Student: The target is the flagellar biosynthesis protein FliS from an unclassified Rickettsiales bacterium: MNFNKAKKEYQKTEISSNATKSAMELVEIMAKELNKSMGIVVNCLRNKEISKKRSKHFSRALMIIYTLQTTLDFDKGEDLAVKLFQFYEFCRKQLIKGVTQNIPDCVSKAIDTINQVFNDEKSKDGKPQEV

The starting design is a 77-residue minibinder: SAEELAEIFLPLFEAMEDNPNPKLQKKLLKILLKIDAELSKAKDIKEKKKVLKKYRGELEELAEEAEEEDDDDDDDD

Modelled complex:
């Protein structure tokens, strides 16, 4: 449903990109997509929901983590890049352990940690929309 | 760079979002789990970076497969 919007944003980023700004925006987008996919995995694990949806988002989360690790610039942010690399490994290990051993709390822990690293703001959970 | 890698993997993310090919998804998962296994064996950051580079080619080939329509008849019966 939002495919055309995402395509537009990607084209803008590639064409007009100031490398530093575009890289940070892309990393932030990927981190949010990672949390979204891991959140879906947690829900599926806790509810024993459809395995195809869980498998799809499991793969998406792993791919995002891989991409984030490969984007690290060790030359410029040497100490921070090493810490982020190790942090992404923690996230991947928790995700794989959570899915393979059916331990949703492992995945929730990774989500919480990502929020701490990438959001300086408080978590924006909760916003009940009830009728 | 992040831009370069996102451009390479964009078709893979799009294919997985709308209508994932089950064979494509299985191949992707196998590669990603192999990456994790090798990263776990690597002793330091230098070796871990080599693991990431090693699998970049496989992921790029998979992304190209995701962009191409499969014109072959696929008999799985």

How does it sit?

Tutor: Its three helices present mostly nonpolar side chains to target M63, Y66 and F85 and their neighbors, with charged contacts around that patch. All structures and outcomes here come from a prediction model, so real binding may differ. Mutations are always in the binder, and the partners they touch belong to the target.

Student: What happens with L28D, D36R and L39N? Both leucines only graze the target, while D36 forms salt bridges with R92 and K93.

Tutor: Predicted binding is far weaker, with no reliable pose. An arginine facing two positive residues probably repels them, though the lost leucines may matter too.

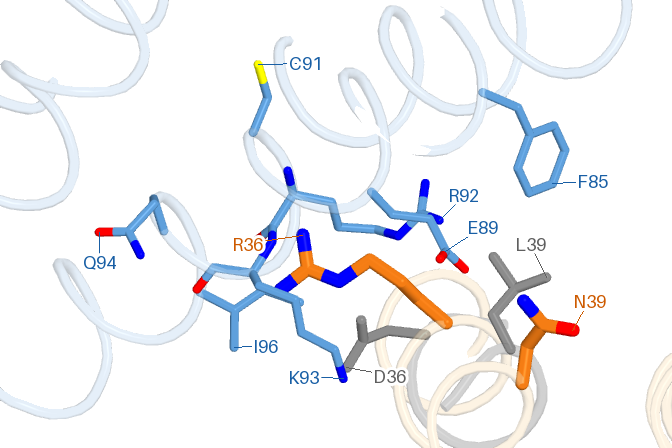
D36R and L39N, overlaid on the parent's pose near target E89, R92 and K93, with old side chains gray, new ones orange and target residues blue. Here and below, any dashes link polar atoms that lie close in one sampled model; the text counts only contacts that most of the models share.

Student: And L5M, L10F and L28V? L5 rests on target T70 and T71, L10 has no steady partner, and L28 brushes S59 and M63.

Tutor: Predicted affinity holds level, so the parent sequence stays. M5 keeps T70 and F10 reaches L26. All three positions remain nonpolar, which may explain the tolerance.

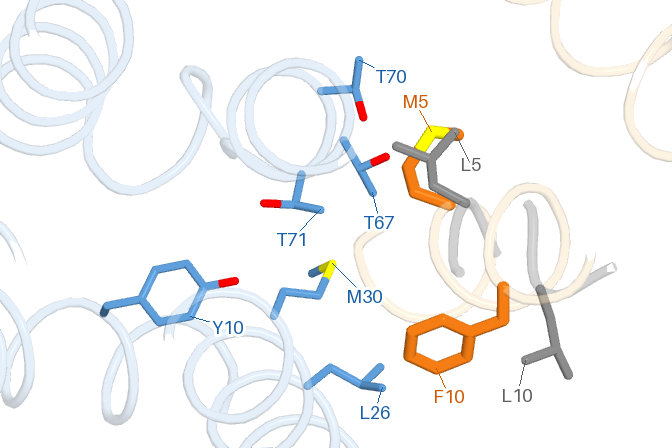
L5M and L10F near target L26, T70 and T71.

Student: What about F9H and F13S? In helix 1, F9 lies against target M63 and Y66, and F13 against M63 and I64.

Tutor: They are predicted to weaken binding. Both replacements hardly touch the target, and small or polar side chains likely cover this greasy patch poorly.

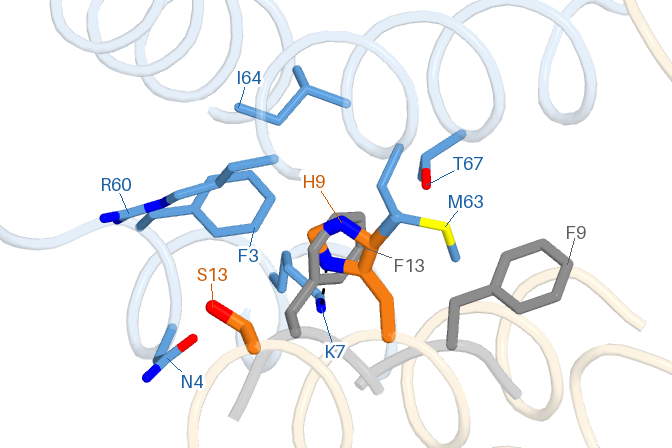
F9H and F13S near target M63, I64 and T67.

Student: E7A, E17L and L59M? E7 has no steady contact, E17 makes a backbone hydrogen bond with target K56, and L59 touches M63 and Y66.

Tutor: The mutant scores level with the parent sequence. L17 leans on R60 instead and M59 keeps only Y66, so gains and losses may cancel.

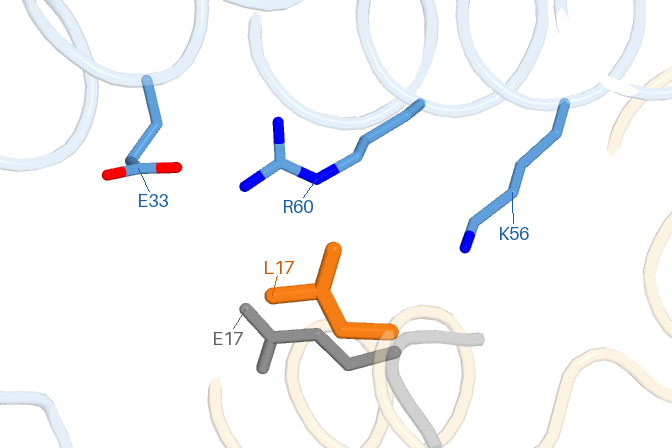
E17L near target K56 and R60.

Student: How about E3L, L12M and D18Y? E3 skims target L26, L12 touches M63, and D18 has no partner.

Tutor: Predicted binding is essentially unchanged. L3 settles on L26 and M12 keeps M63, while the backbone hydrogen bonds to K56 disappear, suggesting they matter little.

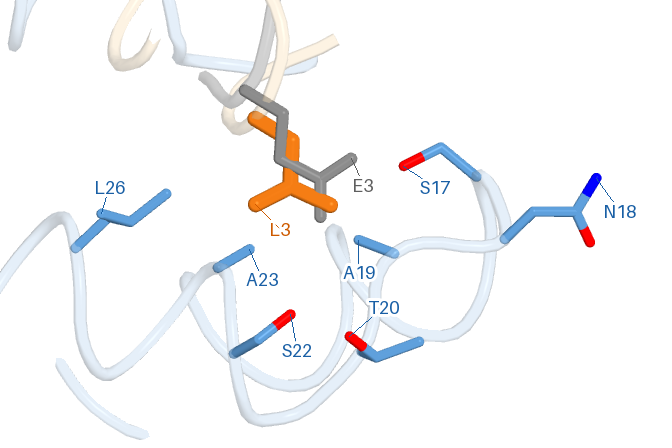
E3L near target S22, A23 and L26.

Student: Take F13H, E17P and L39R. F13 covers target M63 and I64, E17 bonds to K56, and L39 lies loosely by R92.

Tutor: Predicted affinity falls sharply, and the binder's placement becomes uncertain. Proline can disrupt a helix, histidine is more polar than phenylalanine, and R39 could repel R92. Any might be responsible.

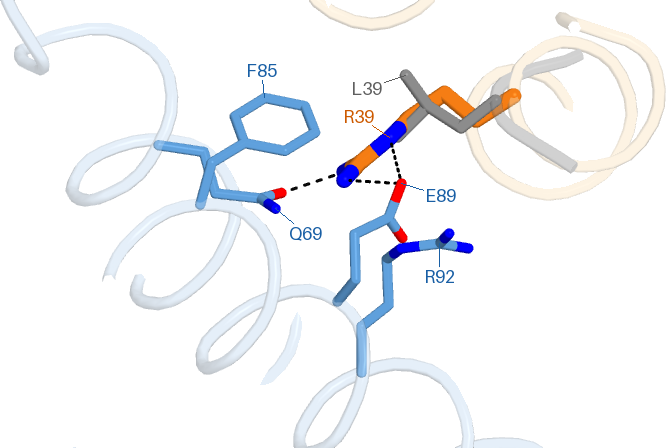
L39R near target F85, E89 and R92.

Student: L5M, L28I and I45K? L5 meets target T70 and T71, L28 grazes M63, and I45 in helix 3 nestles against F74, V82 and F85.

Tutor: This scores far below the parent sequence, without a trustworthy pose. L5M was tolerated earlier and L28I is conservative, so I suspect the charge placed in a hydrophobic cluster.

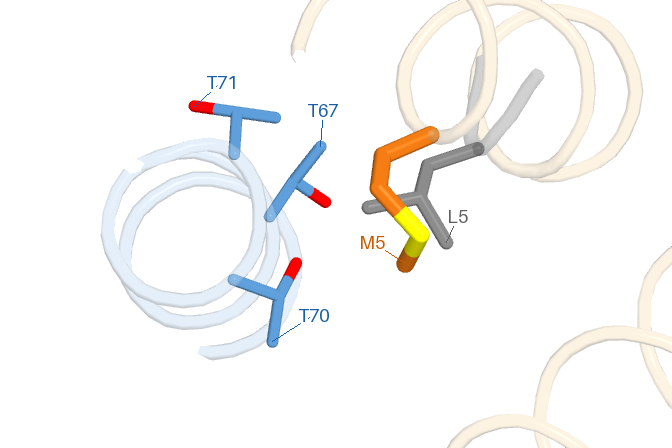
L5M near target T67, T70 and T71.

Student: What of L29E, L32W and D36N in helix 2? L29 touches target F58, L32 sits on S59, L62 and M63, and D36 pairs with R92 and K93.

Tutor: The mutant is predicted to bind worse. W32 still finds contacts, but E29 leaves F58 and neutral N36 cannot form salt bridges. Those losses are plausible causes.

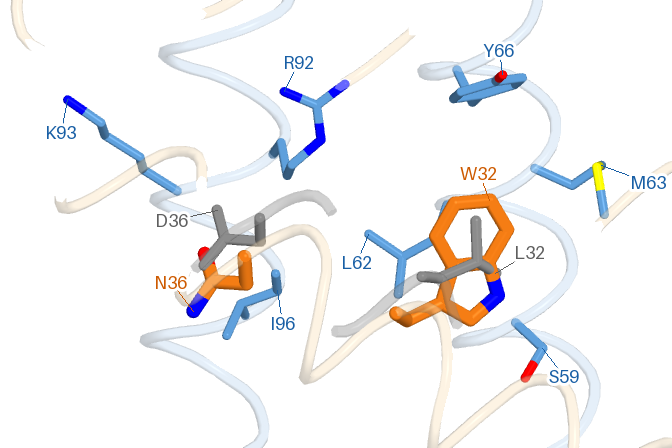
L32W and D36N near target L62, Y66, R92 and K93.

Student: E3A, A6S and L12M? E3 skims target L26, A6 rests on it, and L12 meets M63.

Tutor: There is no clear change in predicted affinity. S6 and M12 lose their contacts while binder L28 closes on S59 and M63, perhaps compensating.

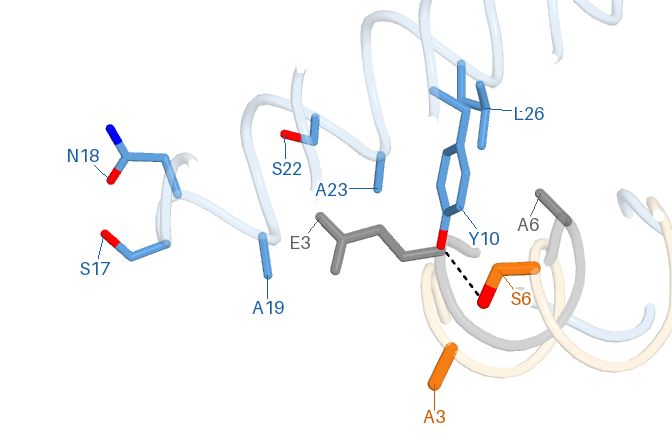
E3A and A6S near target S22, A23 and L26.

Student: How do S40N, K49M and E58D fare? S40 hydrogen-bonds to target K93, K49 touches F74, and E58 has no steady contact.

Tutor: Predicted binding is stronger, and this becomes the parent sequence. The pose shifts: N40 bonds to R92, M49 spans T70, F74 and F85, and binder L33 reaches F58. Methionine probably suits that aromatic patch better than lysine, though no mutant isolates it.

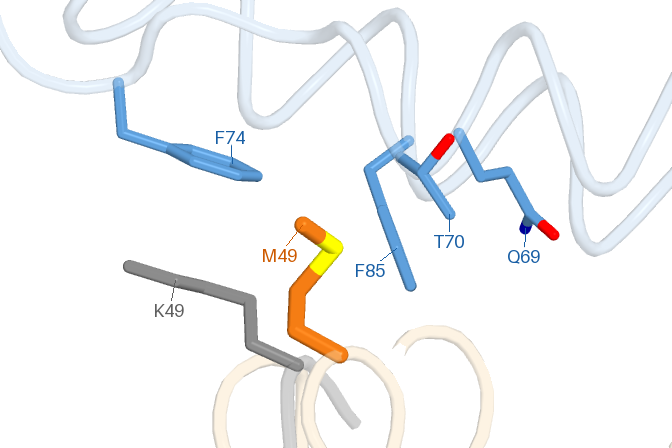
K49M near target T70, F74 and F85.

Student: E3K and L52F? E3 now just brushes target A19, and L52 contacts Y66, Q69, T70 and F85.

Tutor: Predicted affinity rises, so both carry forward. K3 forms a salt bridge with E14, and F52 keeps the leucine's partners, perhaps filling the space between the aromatic rings more fully. Either could contribute.

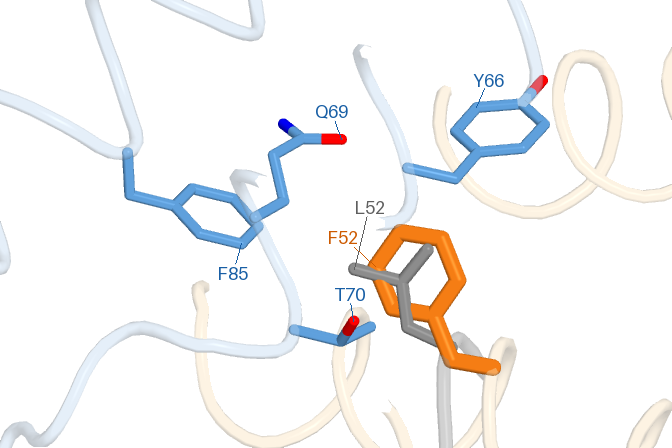
L52F near target Y66, Q69, T70 and F85.

Student: What about F9Y, E17N and L33S? F9 lies on target Y66 and T67, E17 now pairs with R60, and L33 touches F58.

Tutor: Together they are predicted to weaken binding greatly. Y9 and N17 both make hydrogen bonds, but the R60 salt bridge goes and S33 loses F58. Those polar bonds may not repay the lost packing and charge pairing.

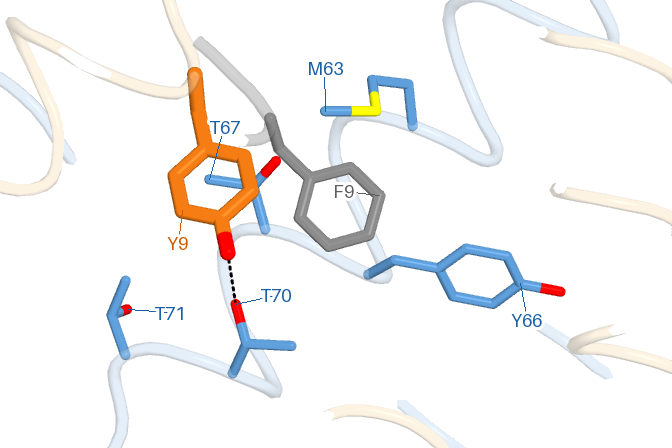
F9Y near target M63, T67 and T70.

Student: E17I and P20D? E17 has that salt bridge to target R60, and P20, in the loop, has no partner.

Tutor: This scores above the parent sequence and replaces it. I17 packs against R60, M63 and I64, D20 pairs with K56, and binder D18 takes over the R60 salt bridge. The likely benefit is more nonpolar coverage with both target charges met.

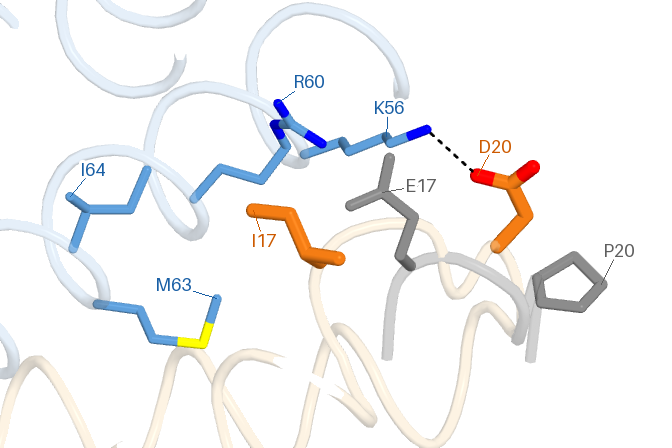
E17I and P20D near target K56, R60, M63 and I64.

Student: Now D18L, L32I and I45T. D18 pairs with target R60, L32 spans S59, L62, M63 and Y66, and I45 sits on F74, V82 and F85.

Tutor: The mutant is predicted to bind much worse. I32 keeps the same partners, but L18 loses the salt bridge and the smaller, polar T45 misses V82. Both losses probably count.

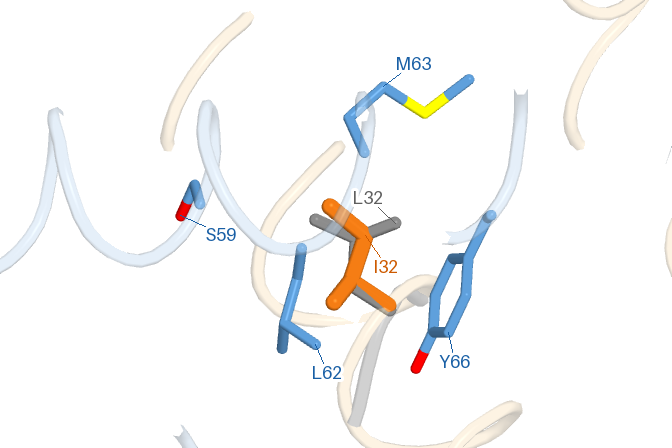
L32I near target S59, L62, M63 and Y66.

Student: L28F, I45V and F52L? L28 now rests on target S59 and M63, I45 on the cluster around V82, and F52 between Y66 and F85.

Tutor: Predicted affinity falls steeply, and the pose moves. F28 loses contact, V45 misses V82, and L52 keeps its partners with less bulk. Staying hydrophobic seems insufficient when the shape changes.

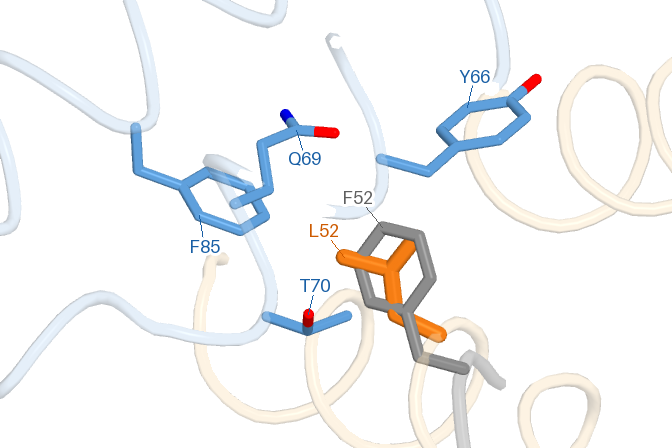
F52L near target Y66, Q69, T70 and F85.

Student: F13S and D20Q? F13 now covers target M30 and I64, and D20 pairs with K56.

Tutor: Predicted binding is weaker. S13 touches M63 instead, and Q20 hardly reaches K56. Every mutant replacing F13 scores lower, which suggests its ring matters, although other mutations always accompany the change.

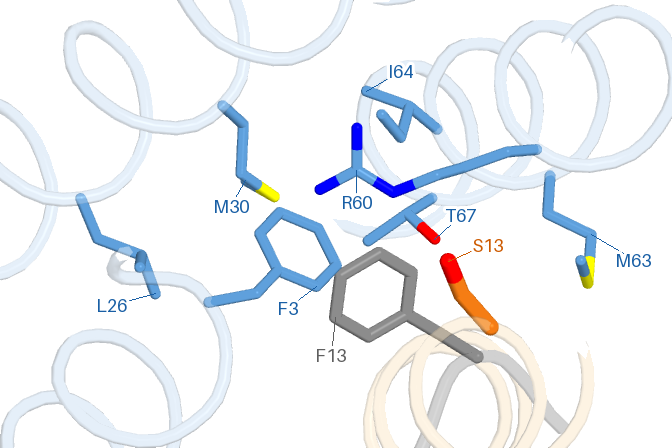
F13S near target M30, M63 and I64.

Student: And L32W, L33K and I35M? L32 lies on target L62 and its neighbors, L33 on F58, and I35 on Y66.

Tutor: This scores far below the parent sequence, and no dependable pose emerges. Tryptophan may crowd the interface, and lysine may be a poor partner for F58.

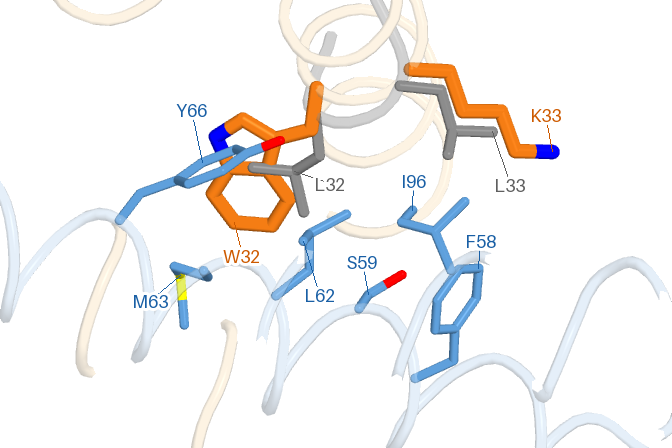
L32W and L33K, overlaid on the parent's pose near target F58, L62 and Y66.

Student: What do D18E and L32I do? D18 holds target R60, and L32 spans S59 to Y66.

Tutor: They are predicted to weaken binding. E18 touches target F3 instead of R60, and I32 loses S59. Even conservative swaps alter reach and branching, which may matter here.

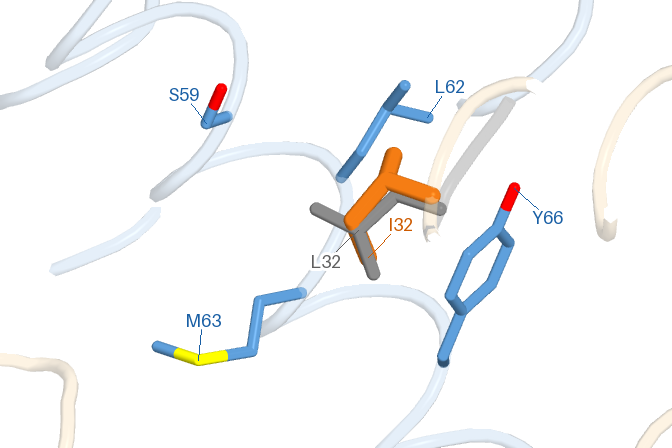
L32I near target S59, L62, M63 and Y66.

Student: E7A, F9Y and P11R? Only F9 has steady contacts, with target Y66, T67 and T70.

Tutor: The mutant is predicted to bind better and becomes the parent sequence. Y9 keeps those partners and adds a backbone hydrogen bond with T67. A7 and R11 make no steady contact, but removing proline may stabilize helix 1. The earlier drop with F9Y may therefore have come from its companion mutations.

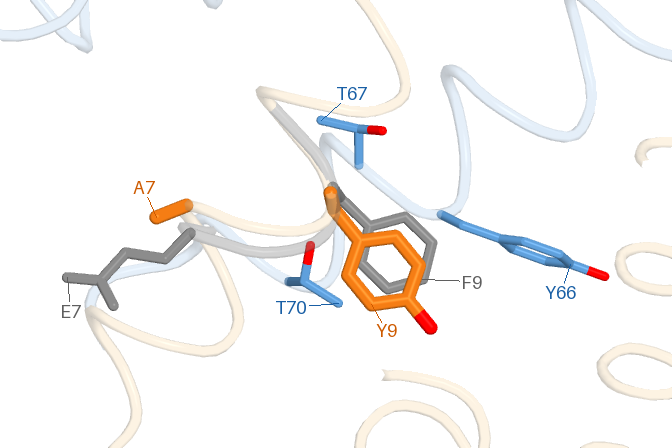
F9Y and E7A near target Y66, T67 and T70, with the old binder overlaid on the new pose.

Student: Which design is best overall?

Tutor: That last mutant, which scores far above the start and has a confidently predicted interface: SAKELAAIYLRLFEAMIDNDNPKLQKKLLKILLKIDAELNKAKDIKEKMKVFKKYRGDLEELAEEAEEEDDDDDDDD

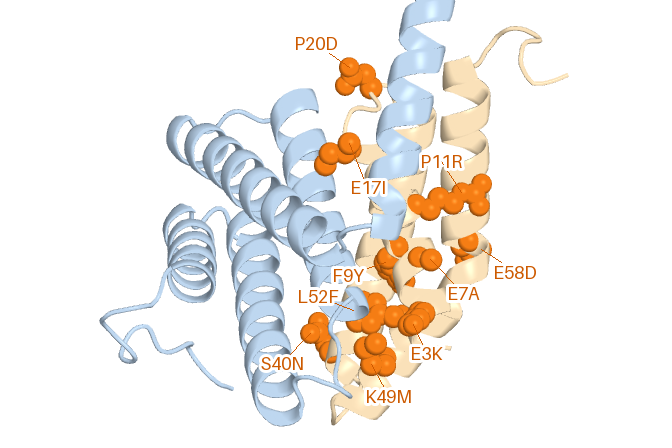
The final complex, with the target pale blue, the binder pale orange and side chains that differ from the start as orange spheres.

Student: So what does this target want from a binder?

Tutor: The predictions favor broad, well-fitted hydrophobic coverage. That means aromatic side chains at binder positions 9 and 13 and isoleucine at 17, over target M63 to T70. Leucines at 29 and 33 cover F58, and another at 32 meets L62 and Y66. Binder I45, M49 and F52 suit the patch around target F74 and F85. At the rim, aspartates at 18, 20 and 36 pair with target R60, K56 and R92.

The predictions disfavor small or charged residues at those hydrophobic positions, a change of shape at 32 or 45, and positive charge facing target R92. Because the mutations come in groups, each single preference remains an inference.